Student: Which surface of the target does the binder cover?

Tutor: Mainly a helix of this ADF-H domain-containing protein from Saccharomycetales, plus nearby strands and the N-terminal loop. All structures and outcomes here come from prediction, with no affinity measured.

Student: The target is: MSNALYSFSEETLQKLRKFRFGSARSDDVQALIYQIDKTTYEIKLDESAESPITSIEELVEELPDNSPRYVVLSYPITLKDGRKSSPLVLVYWLPPTSTQSLRMLYAAALELIREKAGVSKLIEIDDEEDFEDIEEKVL

The starting binder is: DPNRVPFLSPEERRVYLARMRRFFAGALEELDARIRSGEDPRRRARMTELAELFLATGNLAYTLEFLRIFNQ

A model of the two together, with the target as the first chain:
Amino acid sequence: MSNALYSFSEETLQKLRKFRFGSARSDDVQALIYQIDKTTYEIKLDESAESPITSIEELVEELPDNSPRYVVLSYPITLKDGRKSSPLVLVYWLPPTSTQSLRMLYAAALELIREKAGVSKLIEIDDEEDFEDIEEKVL
Amino acid sequence: DPNRVPFLSPEERRVYLARMRRFFAGALEELDARIRSGEDPRRRARMTELAELFLATGNLAYTLEFLRIFNQ
């Protein structure tokens, strides 16, 4: 049968855990971009971007236009009653120009990374303009 | 087992499996176009079997083998 397996390094798992705890204490947008190594199937930080990303504008600039990504996004919001909340969501970046092979590679592992990131809310985005409504989507 | 889909609520599982069925179908449609252009048709049956094995078991090894064959 198949010898291929998805994997996460201990470093990746620790960074996800640290991000979850640290983001809850920040007043700033923070994001980590994750990718899948097509040769090893390792799910790992996309090192082409300086991390963490600290604005939606920067995030949109760093996302590739022809390949999926997973984005772990912390989005601080001040609620109507004045309380602060920092929703932690997984953004599934799935541009329509991605190949079928890449779309399947990422779709299959989606629930694995959602579990490891400790995130309950999933937001699919396939166009940069969909980030304009991000505040409504994270709620 | 890191390659078994984690426990999901019934609603989460339904959504996840619907997405996976759509992607399996899309890959098979793309393969059918390649077959019409002269590629070996024998991969089609094995890929269908692997998709069914994943749907029955949740074991992502089947999905990755499906993808490996698709990329040949």

We call the best design so far the template. The first trial is F70R, in binder helix 3, where phenylalanine rests against target Q100 and S101. Gain, loss or neutral?

Tutor: A large predicted loss, with no reliable bound pose. A flexible, charged chain probably cannot replace the ring's flat packing surface.

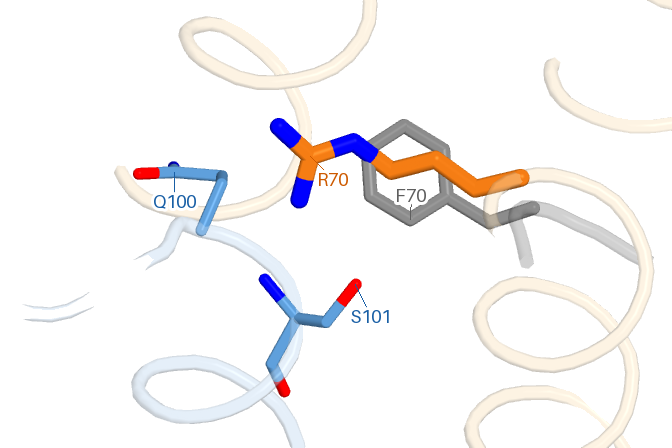
F70R near target Q100 and S101, with the old side chain gray, the new one orange and target residues blue. Throughout, dashed lines are the polar contacts of just the one model drawn; some don't hold up in repeat predictions, and the text doesn't count them.

Student: R19 in helix 1 touches target Y92 and forms a salt bridge with E124. Is R19Q an improvement or a regression?

Tutor: A severe predicted regression, leaving the binder's placement uncertain. Glutamine is shorter and uncharged, so losing the salt bridge is a likely cause.

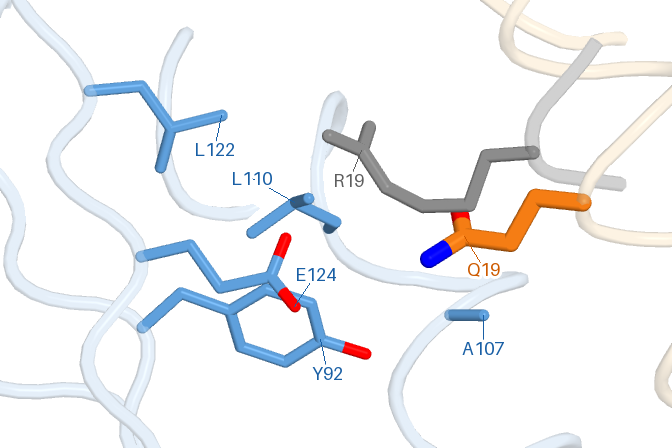
R19Q with target Y92, L110 and E124.

Student: Does F70N, replacing that ring against target Q100 and S101, make the binder less effective?

Tutor: Yes, far less in the prediction, again without a trustworthy pose. A small neutral amide fares as poorly as arginine, suggesting that the missing ring matters more than charge.

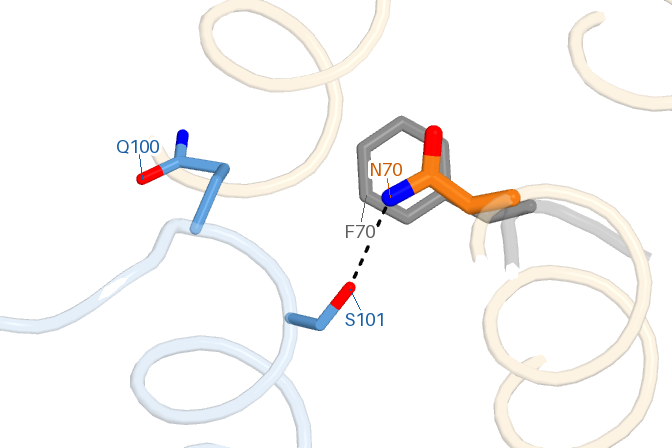
F70N beside target Q100 and S101.

Student: M20 in helix 1 lies on target A107 and A108. How would you label M20Y?

Tutor: A large predicted loss, and no dependable pose emerges. Alanines let helices approach closely, perhaps leaving room for pliable methionine but not a rigid ring.

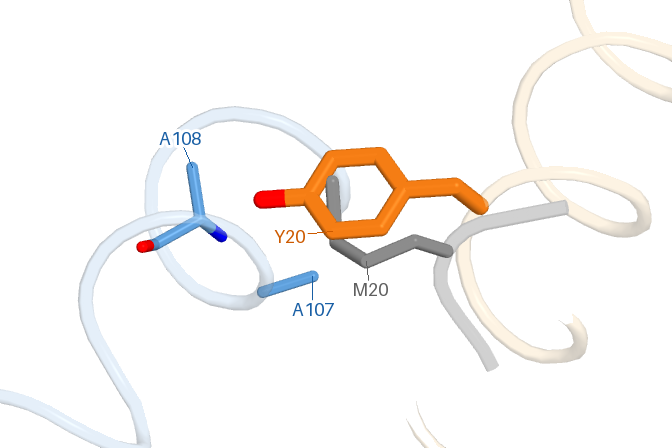
M20Y beside target A107 and A108.

Student: E12 in helix 1 makes a salt bridge with target R114. Does E12R improve on the template or regress?

Tutor: It improves predicted binding and becomes the template. Arginine lies against target E111 and R114 and hydrogen-bonds to the S120 backbone. Its reach may outweigh the repulsion from R114.

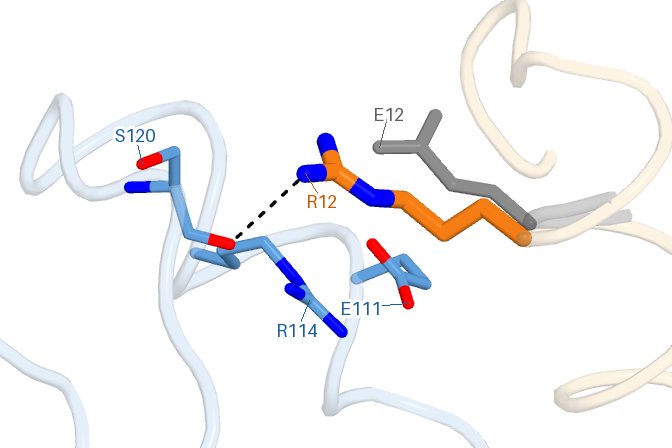
E12R with target E111, R114 and S120.

Student: L64 in helix 3 nestles among target A4, L5, Y6 and Y41. Is L64W less effective?

Tutor: Yes, much less by prediction. Tryptophan keeps L5 and Y41 but loses A4 and Y6, and other contacts along the target's N-terminus shift. It is probably too bulky here.

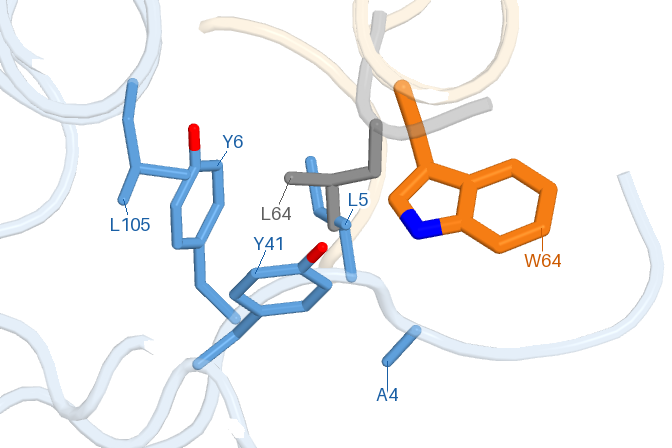
L64W among target A4, L5, Y6 and Y41.

Student: T63 in helix 3 only grazes target M104 and A108. Is T63L a gain, a loss or neutral?

Tutor: A predicted loss. Leucine just brushes those residues and Y6, while binder R12 and Y16 lose their packing against target E111. The local contacts don't explain the drop.

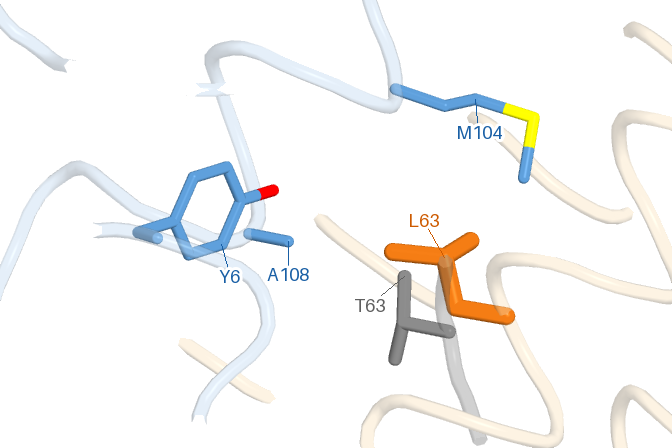
T63L near target Y6, M104 and A108.

Student: L8, in the binder's opening loop, leans on target E111. Improvement or regression for L8Y?

Tutor: A predicted regression. Tyrosine finds no lasting contact, and binder R12 also slips off E111. Leucine may fit better against the carbon portion of that glutamate.

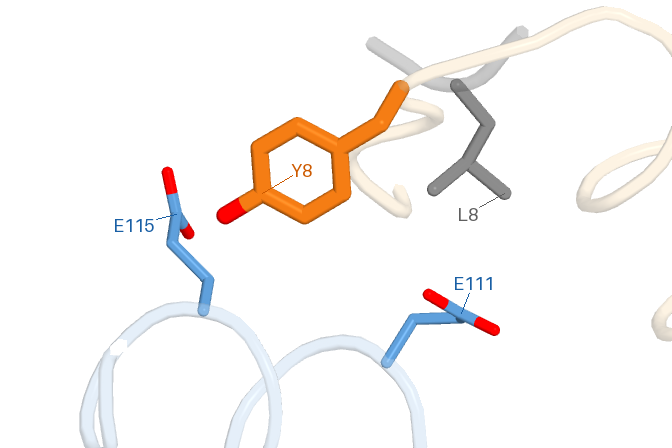
L8Y near target E111 and E115.

Student: Y16 in helix 1 touches target A108 and E111 and hydrogen-bonds to the A108 backbone. R46 in helix 2 skims target M1. Do Y16F and R46Q together make the binder less effective?

Tutor: Yes, it is predicted to be weaker. F16 retains only E111, and Q46 has no steady partner. The missing hydroxyl is the likelier cause, though neither change is isolated.

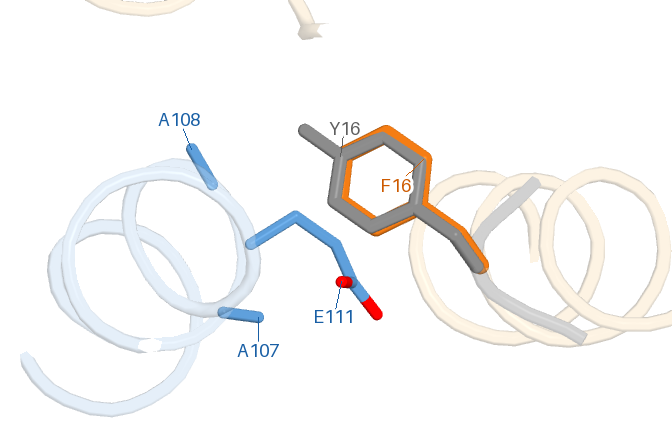
Y16F with target A107, A108 and E111.

Student: F23 in helix 1 covers target R103, M104 and A107, while P41 in helix 2 makes no stable contact. What label do F23E and P41R get together?

Tutor: A predicted gain, so both join E12R in the template. E23 forms a salt bridge with target R103, hydrogen-bonds to Q100 and still touches M104. Binder R12 trades its S120 bond for a salt bridge with target E111. Since binder R41 stays off the target, E23's polar pairing is the plausible explanation, but the credit cannot be separated.

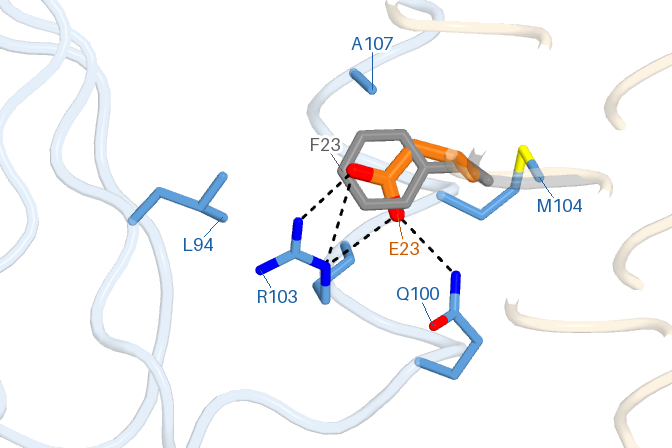
F23E with target Q100, R103, M104 and A107.

Student: E30 in helix 1 hardly reaches target Q100. Is E30L an improvement or a regression?

Tutor: Neither; it is predicted to perform on par, so the template stays. Leucine settles against Q100, but binder A27 loses that contact, perhaps an even trade.

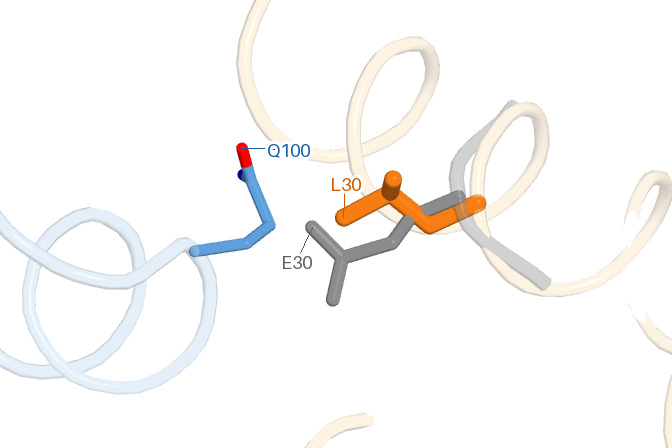
E30L beside target Q100.

Student: In helix 1, A27 touches target Q100 and E30 grazes it. Does A27L with E30M reduce effectiveness?

Tutor: No, the pair is predicted to be about equally effective and is not kept. Both touch Q100, and L27 adds target M104, but binder E23 loses its hydrogen bonds to Q100. Added packing may merely offset them.

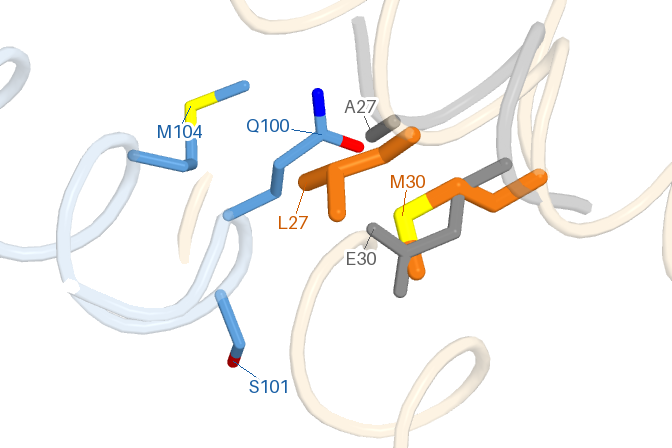
A27L and E30M with target Q100, S101 and M104.

Student: R12 pairs with target E111 and lies along R114, and T63 now touches target M104. Gain, loss or neutral for R12F with T63F?

Tutor: Neutral in the prediction, leaving the template unchanged. F12 meets target R114 and S120, and F63 meets M104 and A108, while binder N3 lets go of target L5 and Y6. Gains and losses may cancel. Size alone seems not to explain the T63L result.

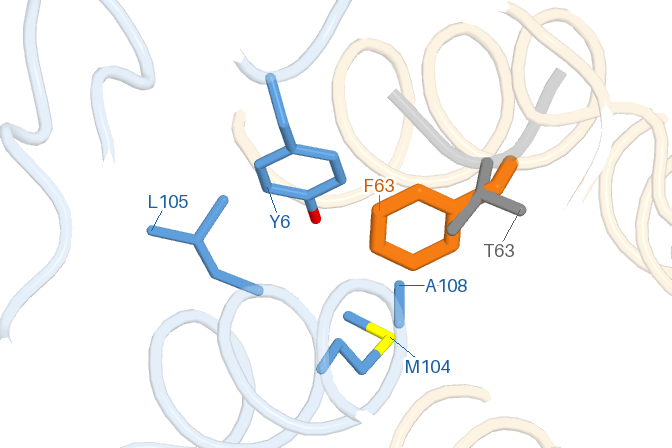
T63F with target Y6, M104, L105 and A108.

Student: L60 in helix 3 contacts target Y6, A108 and L112, and F70 sits against Q100 and S101. Do L60A and F70Y together improve or regress?

Tutor: Predicted binding regresses. Y70 preserves the ring's contacts, but A60 reaches only Y6. That points to lost hydrophobic packing at position 60, without clearing the tyrosine.

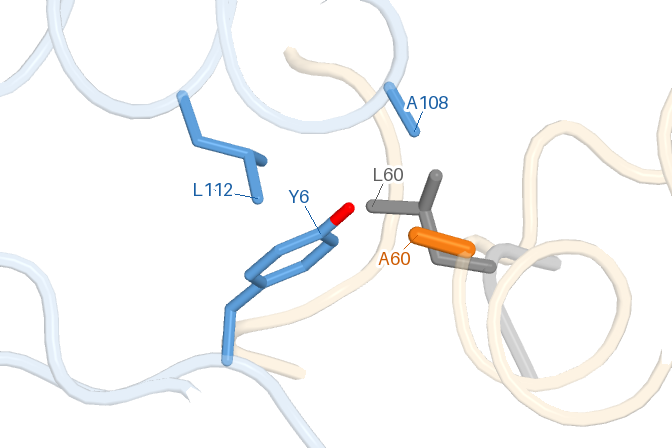
L60A with target Y6, A108 and L112.

Student: E23 bonds with target Q100 and R103 and touches M104, while F70 rests on Q100 and S101. Is E23R with F70H less effective?

Tutor: Yes, according to the prediction. R23 puts a positive charge beside target R103 and loses the Q100 bonds, while H70 scarcely reaches S101. Repulsion, reduced packing or both could be responsible.

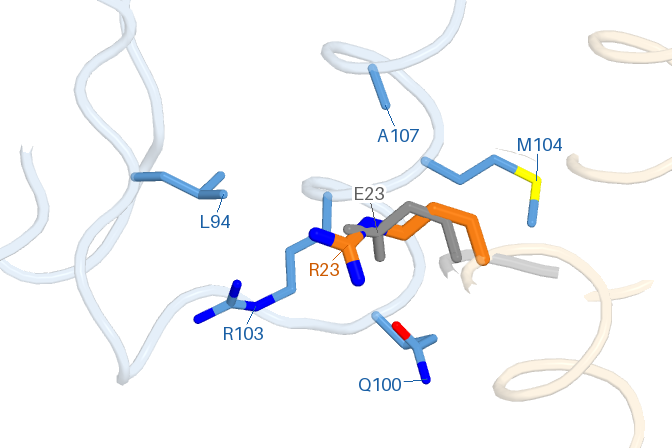
E23R with target Q100, R103, M104 and A107.

Student: P6, in the opening loop, lies against target E111 and E115. What is the label for P6T?

Tutor: Neutral for predicted binding, and it is not adopted. Threonine makes no lasting contact, but binder F7 moves onto target E111, L112 and E115. The loop apparently rearranges to compensate.

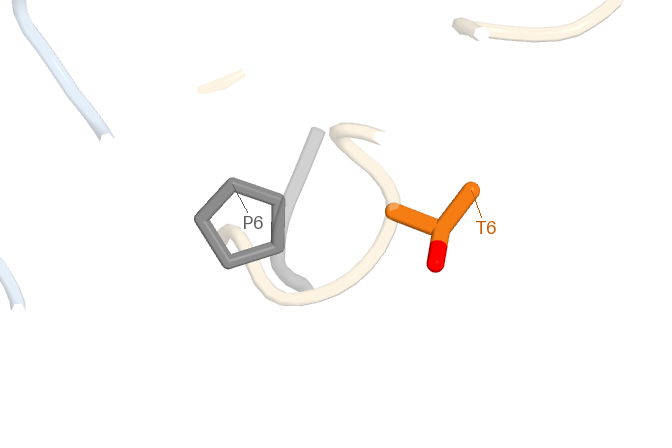
P6T, with the old binder laid onto the new pose.

Student: R12 bridges to target E111 beside R114, and G26 in helix 1 grazes target Q100. Improvement or regression for R12D with G26Y?

Tutor: Neither; the prediction is on par, and the template stands. D12 forms a salt bridge with R114, while Y26 only skims Q100 and R103. With opposite charges nearby, position 12 seems able to pair either way, so charge alone hardly explains the E12R gain.

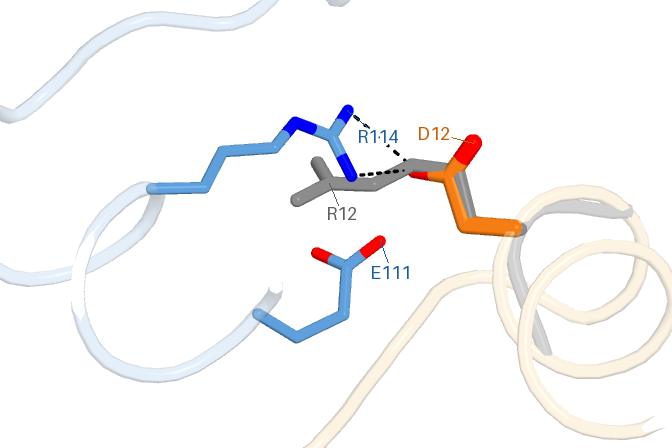
R12D with target E111 and R114.

Student: E29 and A33 in helix 1 have no steady target partners. Do E29A and A33G make the binder less effective?

Tutor: No, it is predicted to be about as effective, and neither is kept. Both positions stay clear of the target, which probably explains the tolerance.

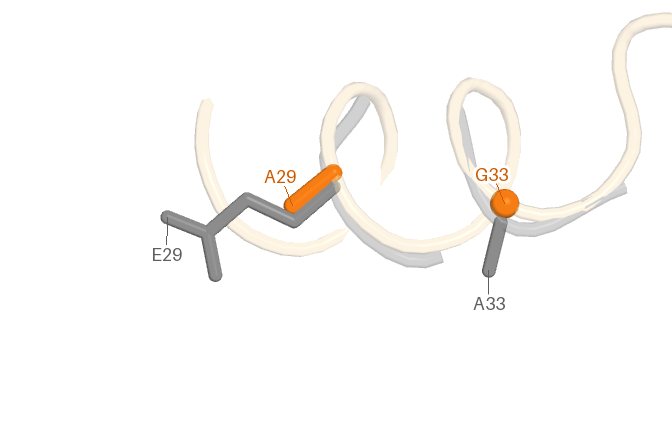
E29A and A33G on the binder.

Student: F24 in helix 1 presses on target M104, and L67 in helix 3 touches S101, M104 and L105. Gain, loss or neutral for F24M with L67A?

Tutor: A predicted loss. M24 barely meets M104, and A67 loses steady contact altogether. Together they likely uncover this hydrophobic patch, though their shares are unknown.

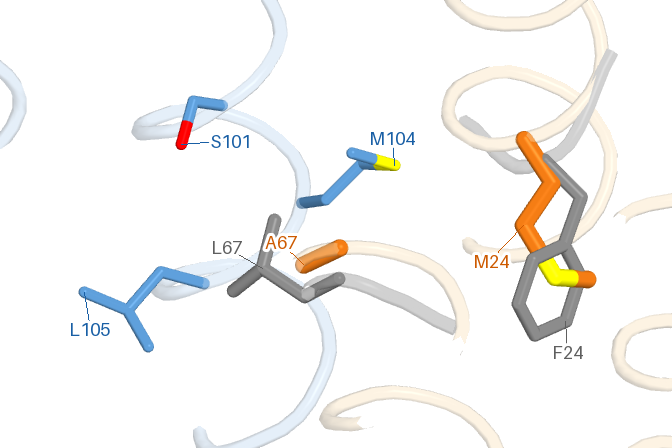
L67A and F24M with target S101, M104 and L105.

Student: Which design is best overall?

Tutor: The one carrying E12R, F23E and P41R, predicted to bind far better than the start, with a confidently modelled interface.

Its sequence is: DPNRVPFLSPERRRVYLARMRREFAGALEELDARIRSGEDRRRRARMTELAELFLATGNLAYTLEFLRIFNQ

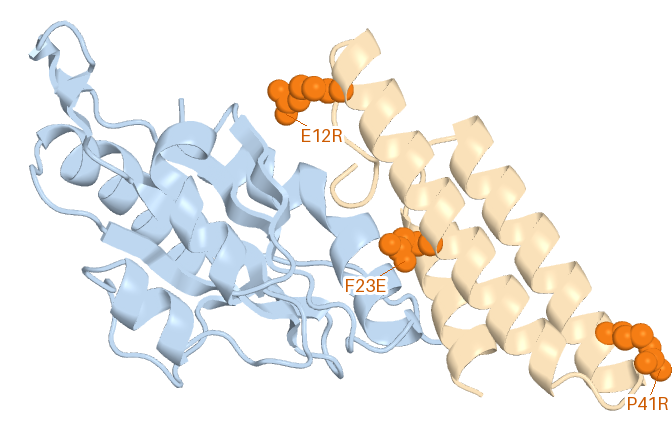
The final complex, with the target pale blue, the binder pale orange and side chains that differ from the start as orange spheres.

Student: So what does this target want from a binder?

Tutor: The predictions favor close-fitting hydrophobic side chains along its helix and N-terminal loop: binder M20 over target A107 and A108, L64 by target Y6 and Y41, and F70 against target Q100 and S101. Leucine is preferred at binder position 8, and paired changes suggest keeping F24, L60 and L67.

Around that core, they favor binder R19 pairing with target E124, and probably Y16 bonding to the target A108 backbone and E23 facing target R103. Arginine suits binder position 12, though other residues do about as well in combination.

They disfavor large rings at binder positions 20 and 64, arginine or asparagine at 70, and glutamine at 19. Alanine at 60 or 67 and a positive charge at 23 are suspect, and extra bulk around target Q100 brings no predicted benefit.